# Editing an antibody against a ribonuclease P protein

The starting design is an antibody Fv that sets its light chain mainly against helices of its target and its heavy chain mainly against nearby loops. The target is the ribonuclease P protein component from Neisseria, or possibly one domain of it.

Target sequence: MQVLQSDINPYGHARLGLVVGKKAAKRANERNYMKRVIREWFRCHKNELPPRDFVVRVKQRFDRSSFTEARRELAQLMLSQKS

Starting design: VH: EVQLVQSGAEVKKPGASVKVSCKASGYTFTIYRTYWVRQAPGQGLEWIGEILEYSGEANFNEKFKSRATLTVDTSTSTAYLELSSLRSEDTAVYYCARLRLRSYWGQGTLVTVSS VL: DIQMTQSPSSLSASVGDRVTITCKASQNVNYNLAWFQQKPGKAPKGLIYSADLLQSGVPSRFSGSGSGTDFTLTISSLQPEDFATYYCQQRYNNTYTFGQGTKVEIK

Folding the sequences together gives this model.
Amino acid sequence: MQVLQSDINPYGHARLGLVVGKKAAKRANERNYMKRVIREWFRCHKNELPPRDFVVRVKQRFDRSSFTEARRELAQLMLSQKS
Amino acid sequence: EVQLVQSGAEVKKPGASVKVSCKASGYTFTIYRTYWVRQAPGQGLEWIGEILEYSGEANFNEKFKSRATLTVDTSTSTAYLELSSLRSEDTAVYYCARLRLRSYWGQGTLVTVSS
Amino acid sequence: DIQMTQSPSSLSASVGDRVTITCKASQNVNYNLAWFQQKPGKAPKGLIYSADLLQSGVPSRFSGSGSGTDFTLTISSLQPEDFATYYCQQRYNNTYTFGQGTKVEIK
Repeated sequence: MQVLQSDINPYGHARLGLVVGKKAAKRANERNYMKRVIREWFRCHKNELPPRDFVVRVKQRFDRSSFTEARRELAQLMLSQKS
Repeated sequence: EVQLVQSGAEVKKPGASVKVSCKASGYTFTIYRTYWVRQAPGQGLEWIGEILEYSGEANFNEKFKSRATLTVDTSTSTAYLELSSLRSEDTAVYYCARLRLRSYWGQGTLVTVSS
Repeated sequence: DIQMTQSPSSLSASVGDRVTITCKASQNVNYNLAWFQQKPGKAPKGLIYSADLLQSGVPSRFSGSGSGTDFTLTISSLQPEDFATYYCQQRYNNTYTFGQGTKVEIK
């Protein structure tokens, strides 16, 4: 996955954008699964994030068998601080 | 580097108030939250509340909500905890912290409440 | 409120032992769990965040696992400098509670 962070936003809380295209997975159910995993992670961790806009781009498909590694990668990328 | 420097030790009588300061440096003060945690002698850690440095919005442990006030002064990058109606069981080391993401802690402020 | 219960409350172990400390939440906290180390007279130090992510500068002998309500901190080979009290903390839904602590004594 790739994560891009904006400068501090005027909204006072973190916001999420998702980029999950057909290059990551051709089937809609596979893309929807990945979107759901990322959205749920964000919901649970939003208050741990600075008030920036985060865009998460999925480069490679992950599924239920690779969930643990995907979650760890997402947490590492999102919780890396931008000074 | 991130640093949180707290005000010095305080001795108070029951019924008084105390105000502990926490000066931050080494990060953009207005984009995080300041947490307040206390530890009574020989006891565990107890969360008091948090304040969003950007807006001044505060969130409290219900136990402290009626007696605690959290404020920030963005011009000095300083957060404040005020605890009123002190009792002997409020004797503790009071910490400010940034606990989201990586944790950073102030050095602690001993508040002693004695009759 | 979400209560956090650590087990054991204290333990004694020898250098080189594998030490396991557990933390149980009264409600599902997903992965929103941190572990802290505190030595006498000092402020706590962060070890683990997001259940299983090691903070920078923390030795690799420390690891975390679990999700939901059951979490574990493991020290794979206990060292003399690991004498401390360990706390878990949940960070779910704008509430933040600590476990009661686990004191680790070197035998």

All structures and outcomes here are model predictions, and none has been measured. Binder residues carry H: for the heavy chain or L: for the light chain, and target residues have no prefix. Numbering runs sequentially along each chain.

In the light chain, L:Asp52 forms a salt bridge with Arg71, and L:Arg91 forms another with Glu48. L:Asn32 hydrogen-bonds to His45, L:Tyr31 rests against Phe67 and Arg71, and L:Tyr49 meets Leu79. From the heavy chain, H:Ile31 touches Ile8 and Pro51, while H:Leu101 lies against Leu79 and Gln81.

## 1. What do H:Thr30→Leu and L:Arg91→Val do?

H:Thr30 has no lasting contact with the target, while L:Arg91 in CDR-L3 pairs with Glu48. The variant scores far below the start, and the model cannot place it reliably. Valine cannot balance the charge of Glu48, which is the likelier cause.

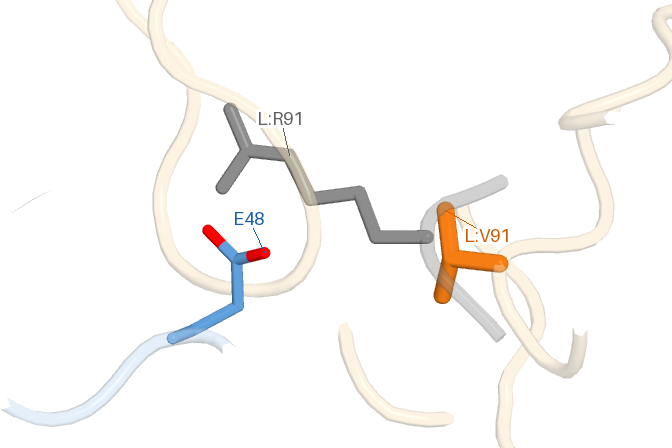
L:Arg91→Val beside Glu48, with the old side chain gray, the new one orange and the target blue. In every panel, a dashed line is a polar contact in that particular model; the text follows the consensus of the predictions, so the two can differ.

## 2. How do H:Ile31→Tyr, L:Asn32→Gly and L:Leu53→Phe fare?

H:Ile31 touches Ile8 and Pro51, L:Asn32 bonds to His45 and the Cys44 backbone, and L:Leu53 lies along Arg72, Ala75 and Gln76. Computed binding drops sharply, and no dependable arrangement emerges. The larger rings may crowd the interface, and glycine may loosen CDR-L1.

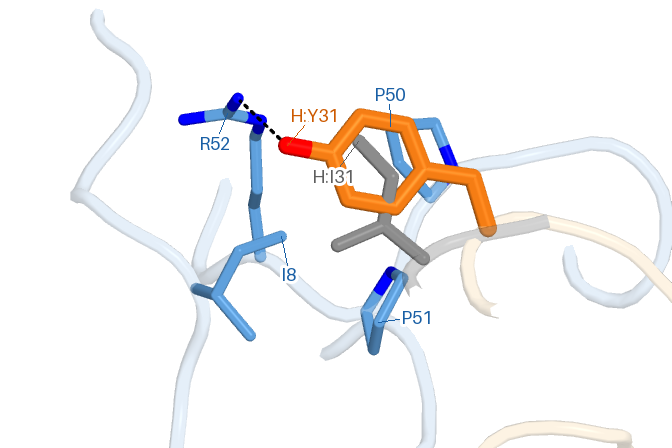
H:Ile31→Tyr with the target's Ile8, Pro50, Pro51 and Arg52.

## 3. What follows from H:Leu52→Arg and L:Asn32→Pro?

H:Leu52 in CDR-H2 only grazes Gly12, while L:Asn32 holds His45 and the Cys44 backbone. The pair is predicted to stabilize the complex, and this design becomes the running best.

H:Arg52 hydrogen-bonds to the Gly12 backbone, and L:Pro32 rests on His45 without the old hydrogen bonds. Nearby, L:Ser50 gains a bond to His45 and L:Tyr92 engages Cys44 and Asn47, though some heavy-chain packing is lost. Proline may hold its loop in a useful shape, but either edit could be responsible.

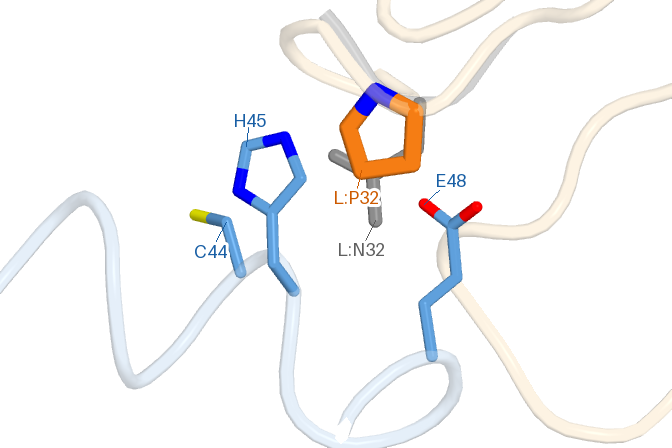
L:Asn32→Pro with Cys44, His45 and Glu48.

## 4. What happens with H:Tyr27→Phe and L:Leu53→Arg?

H:Tyr27 makes no regular contact, while L:Leu53 in CDR-L2 lies on the helix bearing Arg72, Ala75 and Gln76. By the model, the variant is much less likely to bind. L:Arg53 still touches the helix and hydrogen-bonds to Gln76, but its positive charge may be unwelcome beside Arg72.

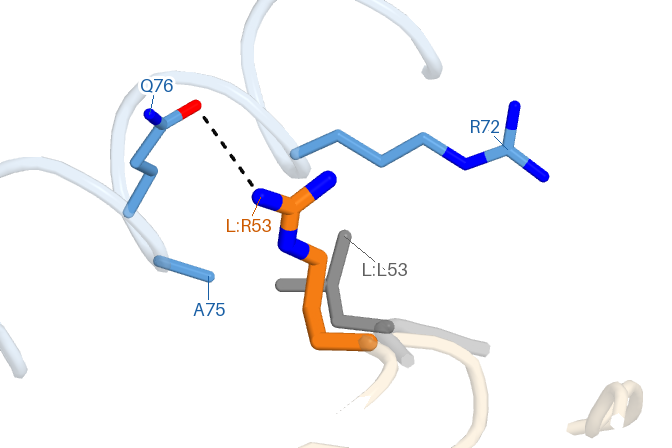
L:Leu53→Arg with Arg72, Ala75 and Gln76.

## 5. Where do H:Arg100→Val and L:Asn93→Pro lead?

H:Arg100 in CDR-H3 leans on Pro50, and L:Asn93 brushes Asn47. Computed binding is about unchanged, so the running best stays.

The valine makes only glancing contacts, while L:Pro93 bonds to Asn47 through its backbone. L:Tyr92 loses its bond to Asn47, and H:Arg52 switches from Gly12 to Asn47. These trades may roughly cancel.

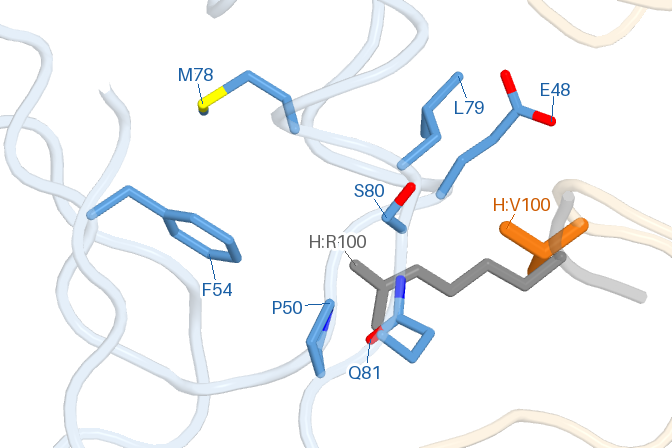
H:Arg100→Val among target residues including Glu48, Pro50, Leu79 and Gln81.

## 6. What comes of L:Asp52→Pro and L:Tyr92→Ile?

L:Asp52 now forms salt bridges with Arg71 and Arg72. L:Tyr92 bonds to Arg43, touches Cys44 and reaches Asn47 through its backbone. The edits are predicted to destabilize the complex severely, leaving its geometry uncertain. Losing the acid, the tyrosine's hydroxyl or both probably leaves target arginines without partners.

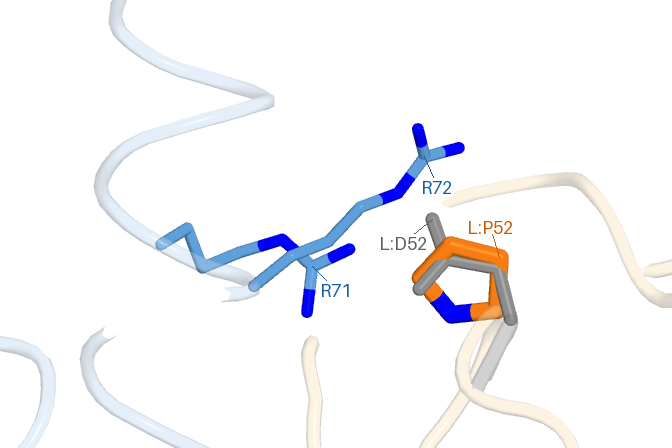
L:Asp52→Pro beside Arg71 and Arg72, with the variant overlaid on the earlier design's pose.

## 7. What about H:Thr28→Val and L:Asp52→Leu?

H:Thr28 has no consistent target partner, while L:Asp52 pairs with Arg71 and Arg72. The variant scores below the running best.

Leucine lies against these arginines and bonds to Arg72 through its backbone, and L:Tyr31 gains contact with Trp41, Cys44 and His45. The salt bridges are gone, however, which suggests that packing is a poor substitute for opposite charge here.

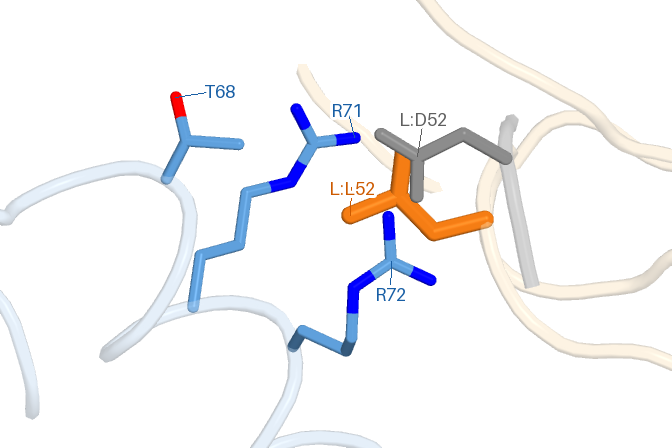
L:Asp52→Leu with Thr68, Arg71 and Arg72.

## 8. How do H:Thr28→Asn and H:Arg98→Tyr play out?

Neither H:Thr28 in CDR-H1 nor H:Arg98 in CDR-H3 keeps contact with the target. Computed binding goes up, and both edits join the running best.

The new residues make no lasting contact either, and the bonds from H:Arg52 to Gly12 and L:Ser50 to His45 disappear. The contacts do not explain the gain, though an effect on loop shape is possible.

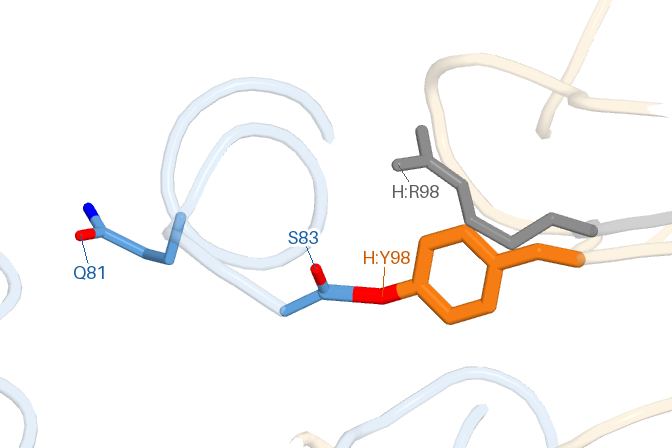
H:Arg98→Tyr with Gln81 and Ser83.

## 9. What do H:Tyr98→His and L:Asn93→Gly do?

H:Tyr98 has no steady partner, and L:Asn93 only skims Asn47. The model finds this variant less likely to bind.

L:Gly93 gains a backbone bond to Asn47, and H:Arg52 regains its bond to Gly12, so the contacts leave the decline unexplained. Glycine's flexibility or the loss of tyrosine's larger ring may matter.

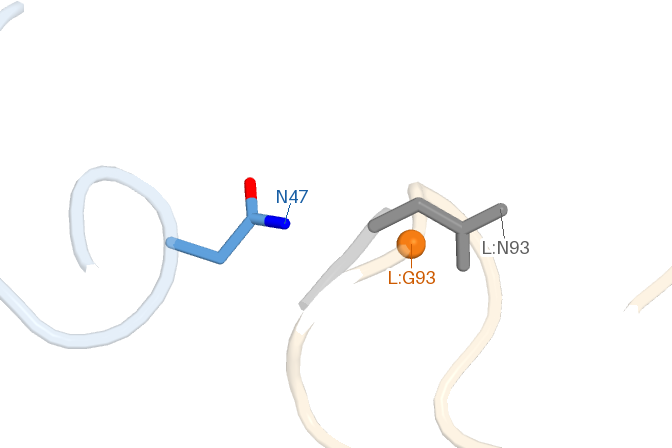
L:Asn93→Gly beside Asn47.

## 10. What follows from H:Ile31→Asp, H:Arg100→Asn and L:Asn93→Asp?

The old contacts are all faint: H:Ile31 with Ile8, Pro51 and the target's Arg52, H:Arg100 with Glu48 and Pro50, and L:Asn93 with Asn47. The variant scores about level with the running best and is not kept.

H:Asp31 forms a salt bridge with the target's Arg52, H:Asn100 loses touch, and L:Asp93 still grazes Asn47. The bridge may only repay the cost of drawing charges out of water.

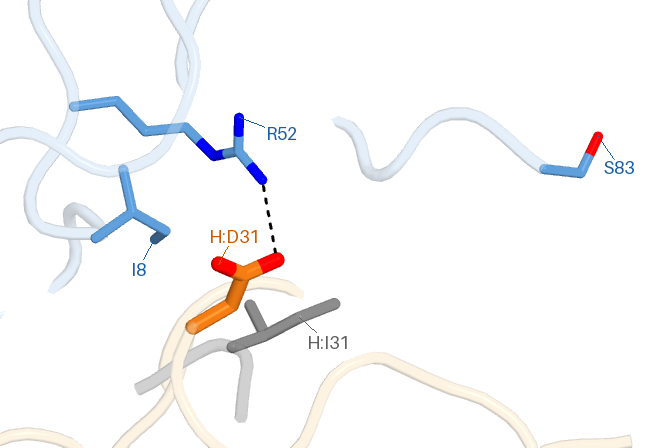
H:Ile31→Asp with the target's Ile8, Arg52 and Ser83.

## 11. How do H:Tyr54→Val, L:Tyr49→Trp and L:Arg91→Asn fare?

H:Tyr54 touches Ile8, the framework residue L:Tyr49 rests on Leu79, and L:Arg91 pairs with Glu48. Computed binding falls steeply.

Valine and tryptophan lose the contacts with Ile8 and Leu79, and L:Asn91 offers Glu48 a neutral hydrogen bond in place of a salt bridge. Any of these losses could contribute.

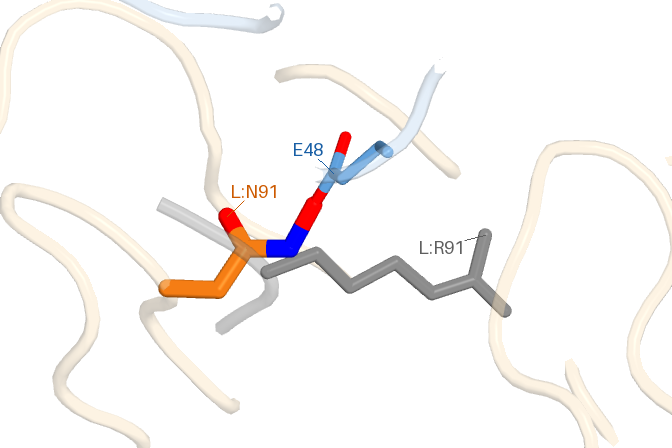
L:Arg91→Asn beside Glu48.

## 12. What happens with H:Tyr54→Ala, H:Tyr98→Arg and L:Asn94→Thr?

H:Tyr54 in CDR-H2 sits against Ile8, H:Tyr98 lacks a regular contact, and L:Asn94 brushes Asn47. This step is predicted to destabilize the complex.

Alanine cannot reach Ile8, and L:Tyr96 slips off Asn47, while contacts at the other edited sites are unchanged. The lost packing may be to blame, as may the reversal of an edit from step 8.

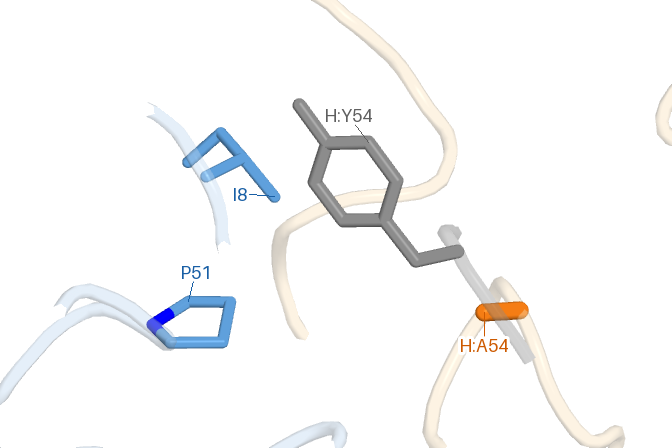
H:Tyr54→Ala with Ile8 and Pro51.

## 13. Where do H:Arg33→Lys, H:Glu57→Ala and H:Leu101→Gly lead?

H:Arg33 bonds to the Asn47 backbone, H:Glu57 has no lasting contact, and H:Leu101 in CDR-H3 lies on Leu79 and Ser80. The variant scores above the running best and replaces it.

H:Lys33 keeps the Asn47 bond, H:Ala57 stays out of contact, and the H:Gly101 backbone bonds to Glu48. H:Tyr32 also engages Asn47 and Glu48, and H:Ile31 settles against the target's Arg52. Removing the leucine may let the heavy chain fit this loop more closely, although that edit is not tested alone.

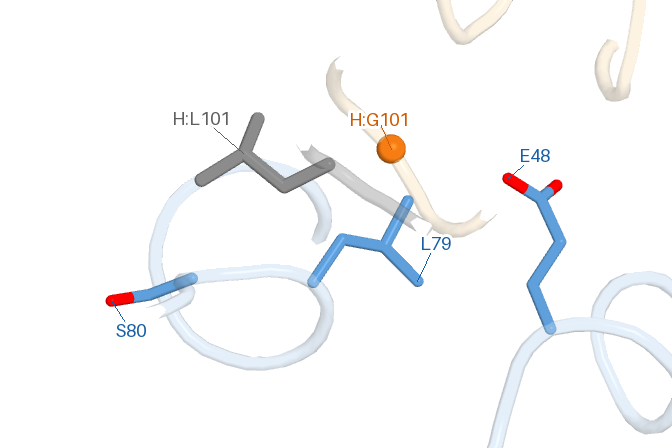
H:Leu101→Gly with Glu48, Leu79 and Ser80.

## 14. What comes of H:Ile31→Val and L:Leu53→Lys?

H:Ile31 touches Ile8 and the target's Arg52, while L:Leu53 touches Arg72 and Gln76. Computed binding goes down.

The shorter valine keeps only Ile8. Lysine meets Ala75 and bonds to Gln76 but leaves Arg72, which also loses its bond to the L:Asp52 backbone. As in step 4, positive charge may suit this helix poorly.

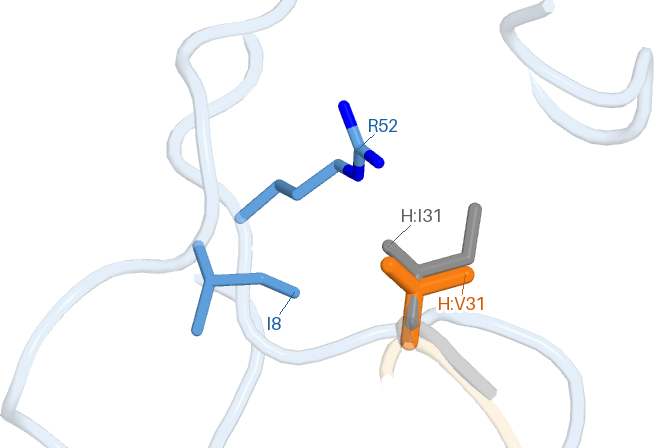
H:Ile31→Val with the target's Ile8 and Arg52.

## 15. What about H:Tyr54→Trp, H:Arg100→Leu and L:Tyr96→Phe?

H:Tyr54 meets Ile8, and L:Tyr96 meets Asn47. H:Arg100 now bonds to the backbones of Glu48 and Met78, leans on Pro50 and holds Gln81 through its own backbone. The variant is less likely to bind, by the model.

H:Leu100 keeps contact with Glu48 and Gln81, but its side chain cannot donate hydrogen bonds, a plausible cost. H:Trp54 moves to Pro51, L:Phe96 stays on Asn47, and H:Tyr32 loses its grip on Asn47 through Leu49.

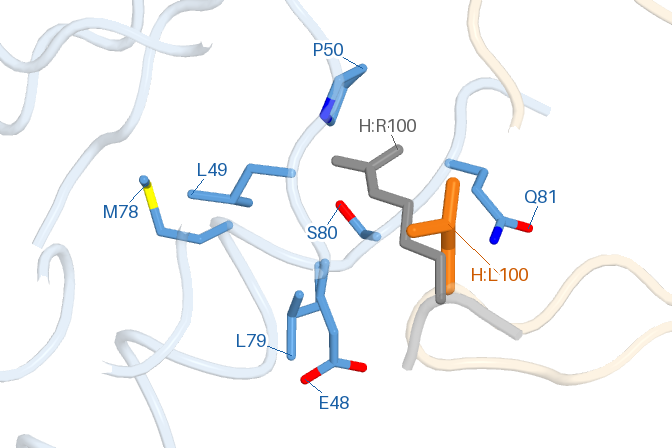
H:Arg100→Leu among target residues including Glu48, Pro50, Met78 and Gln81.

## 16. How do L:Asn30→Val, L:Asn93→Leu and L:Tyr96→Gln play out?

L:Asn30 touches Cys44, L:Asn93 grazes Asn47, and L:Tyr96 rests against Asn47. The design scores below the running best.

Valine keeps Cys44 and L:Leu93 adds a backbone bond to Asn47, but L:Gln96 loses contact. H:Lys33 also releases Asn47, and L:Tyr31 leaves Phe67. The ring of L:Tyr96 may help hold Asn47 between the antibody chains.

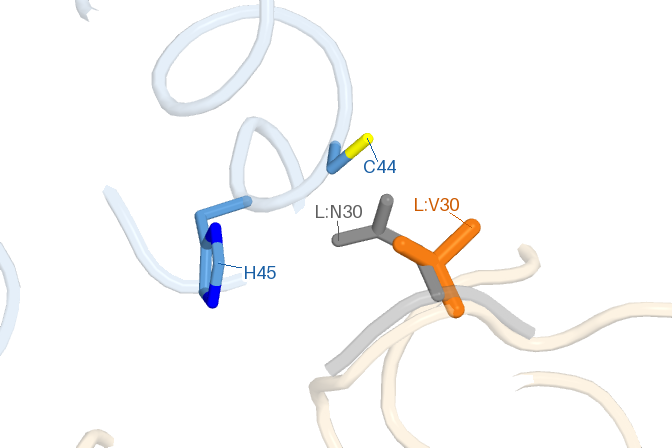
L:Asn30→Val with Cys44 and His45.

## 17. What do H:Arg100→Glu, L:Tyr31→Arg and L:Asn94→Lys do?

H:Arg100 links the Glu48 and Met78 backbones, L:Tyr31 covers Phe67 and Arg71, and L:Asn94 skims Asn47. The edits are predicted to destabilize the complex greatly.

The antibody shifts, and CDR-H1 loses contacts. H:Glu100 touches Glu48 without hydrogen bonds, while L:Arg31 and L:Lys94 hardly reach the target. Like charges near Glu48 and Arg71 probably repel.

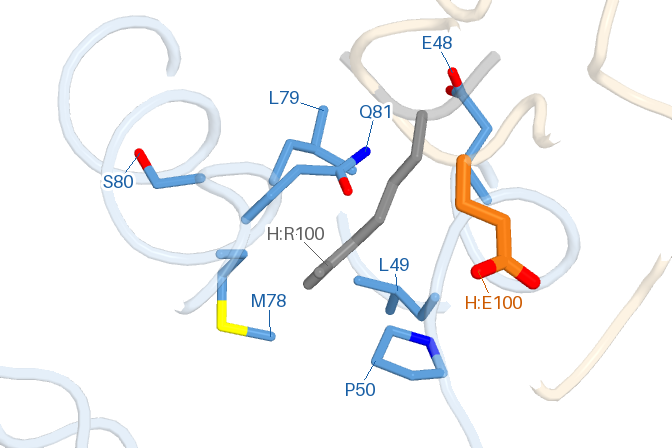
H:Arg100→Glu among target residues including Glu48, Pro50, Met78 and Gln81.

## 18. What happens with L:Pro32→Val and L:Tyr49→Leu?

L:Pro32 rests on His45, and L:Tyr49 on Leu79. Computed binding goes down by a wide margin.

Both replacements keep those partners, and valine adds Cys44, so the local contacts do not explain the drop. Across the interface, H:Tyr32 trades its Asn47 bond for one to Glu48, and H:Arg100 loses its Glu48 bond. The proline or tyrosine may therefore help position the whole Fv.

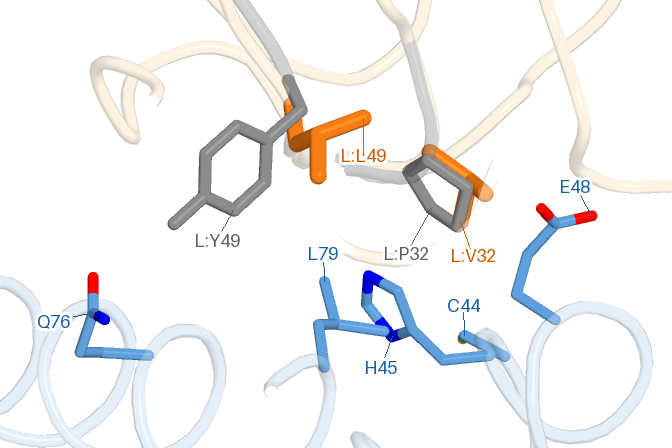
L:Pro32→Val and L:Tyr49→Leu with Cys44, His45, Glu48, Gln76 and Leu79.

## What this target wants from a binder

The best design comes from step 13 and scores far above the start, with a confidently predicted interface. It carries H:Thr28→Asn, H:Arg33→Lys, H:Leu52→Arg, H:Glu57→Ala, H:Arg98→Tyr, H:Leu101→Gly and L:Asn32→Pro.

Final design: VH: EVQLVQSGAEVKKPGASVKVSCKASGYNFTIYKTYWVRQAPGQGLEWIGEIREYSGAANFNEKFKSRATLTVDTSTSTAYLELSSLRSEDTAVYYCAYLRGRSYWGQGTLVTVSS VL: DIQMTQSPSSLSASVGDRVTITCKASQNVNYPLAWFQQKPGKAPKGLIYSADLLQSGVPSRFSGSGSGTDFTLTISSLQPEDFATYYCQQRYNNTYTFGQGTKVEIK

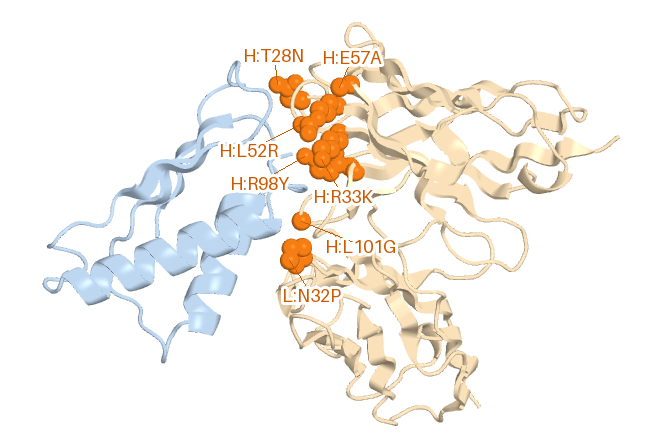
The whole final complex, with the target pale blue, the binder pale orange and side chains that differ from the start as orange spheres.

Every step combines edits, so preferences at single positions are inferences. The predictions favor complementary charges: an acid at L:52 facing Arg71 and Arg72, and arginine at L:91 facing Glu48.

Around the Asn47 and Glu48 loop, they favor hydrogen bonds to the target backbone from H:Tyr32, H:Lys33 and H:Arg100, with a small glycine at H:101. Variants replacing H:Arg100 hold level while it is loosely engaged, but score lower once it makes those bonds.

For packing, they favor proline at L:32 against His45, leucine at L:53 and isoleucine at H:31. Tyrosines supply much of the rest, at L:31, L:49, L:92, L:96 and H:54, along with H:Tyr98, which touches Gln81 in the final model.

The predictions disfavor positive charge at L:31 or L:53, negative charge at H:100, and giving up the light chain's salt bridges or tyrosine rings. They also give little reason to chase an extra hydrogen bond, since no variant that adds one at L:53 or L:93 scores above the running best.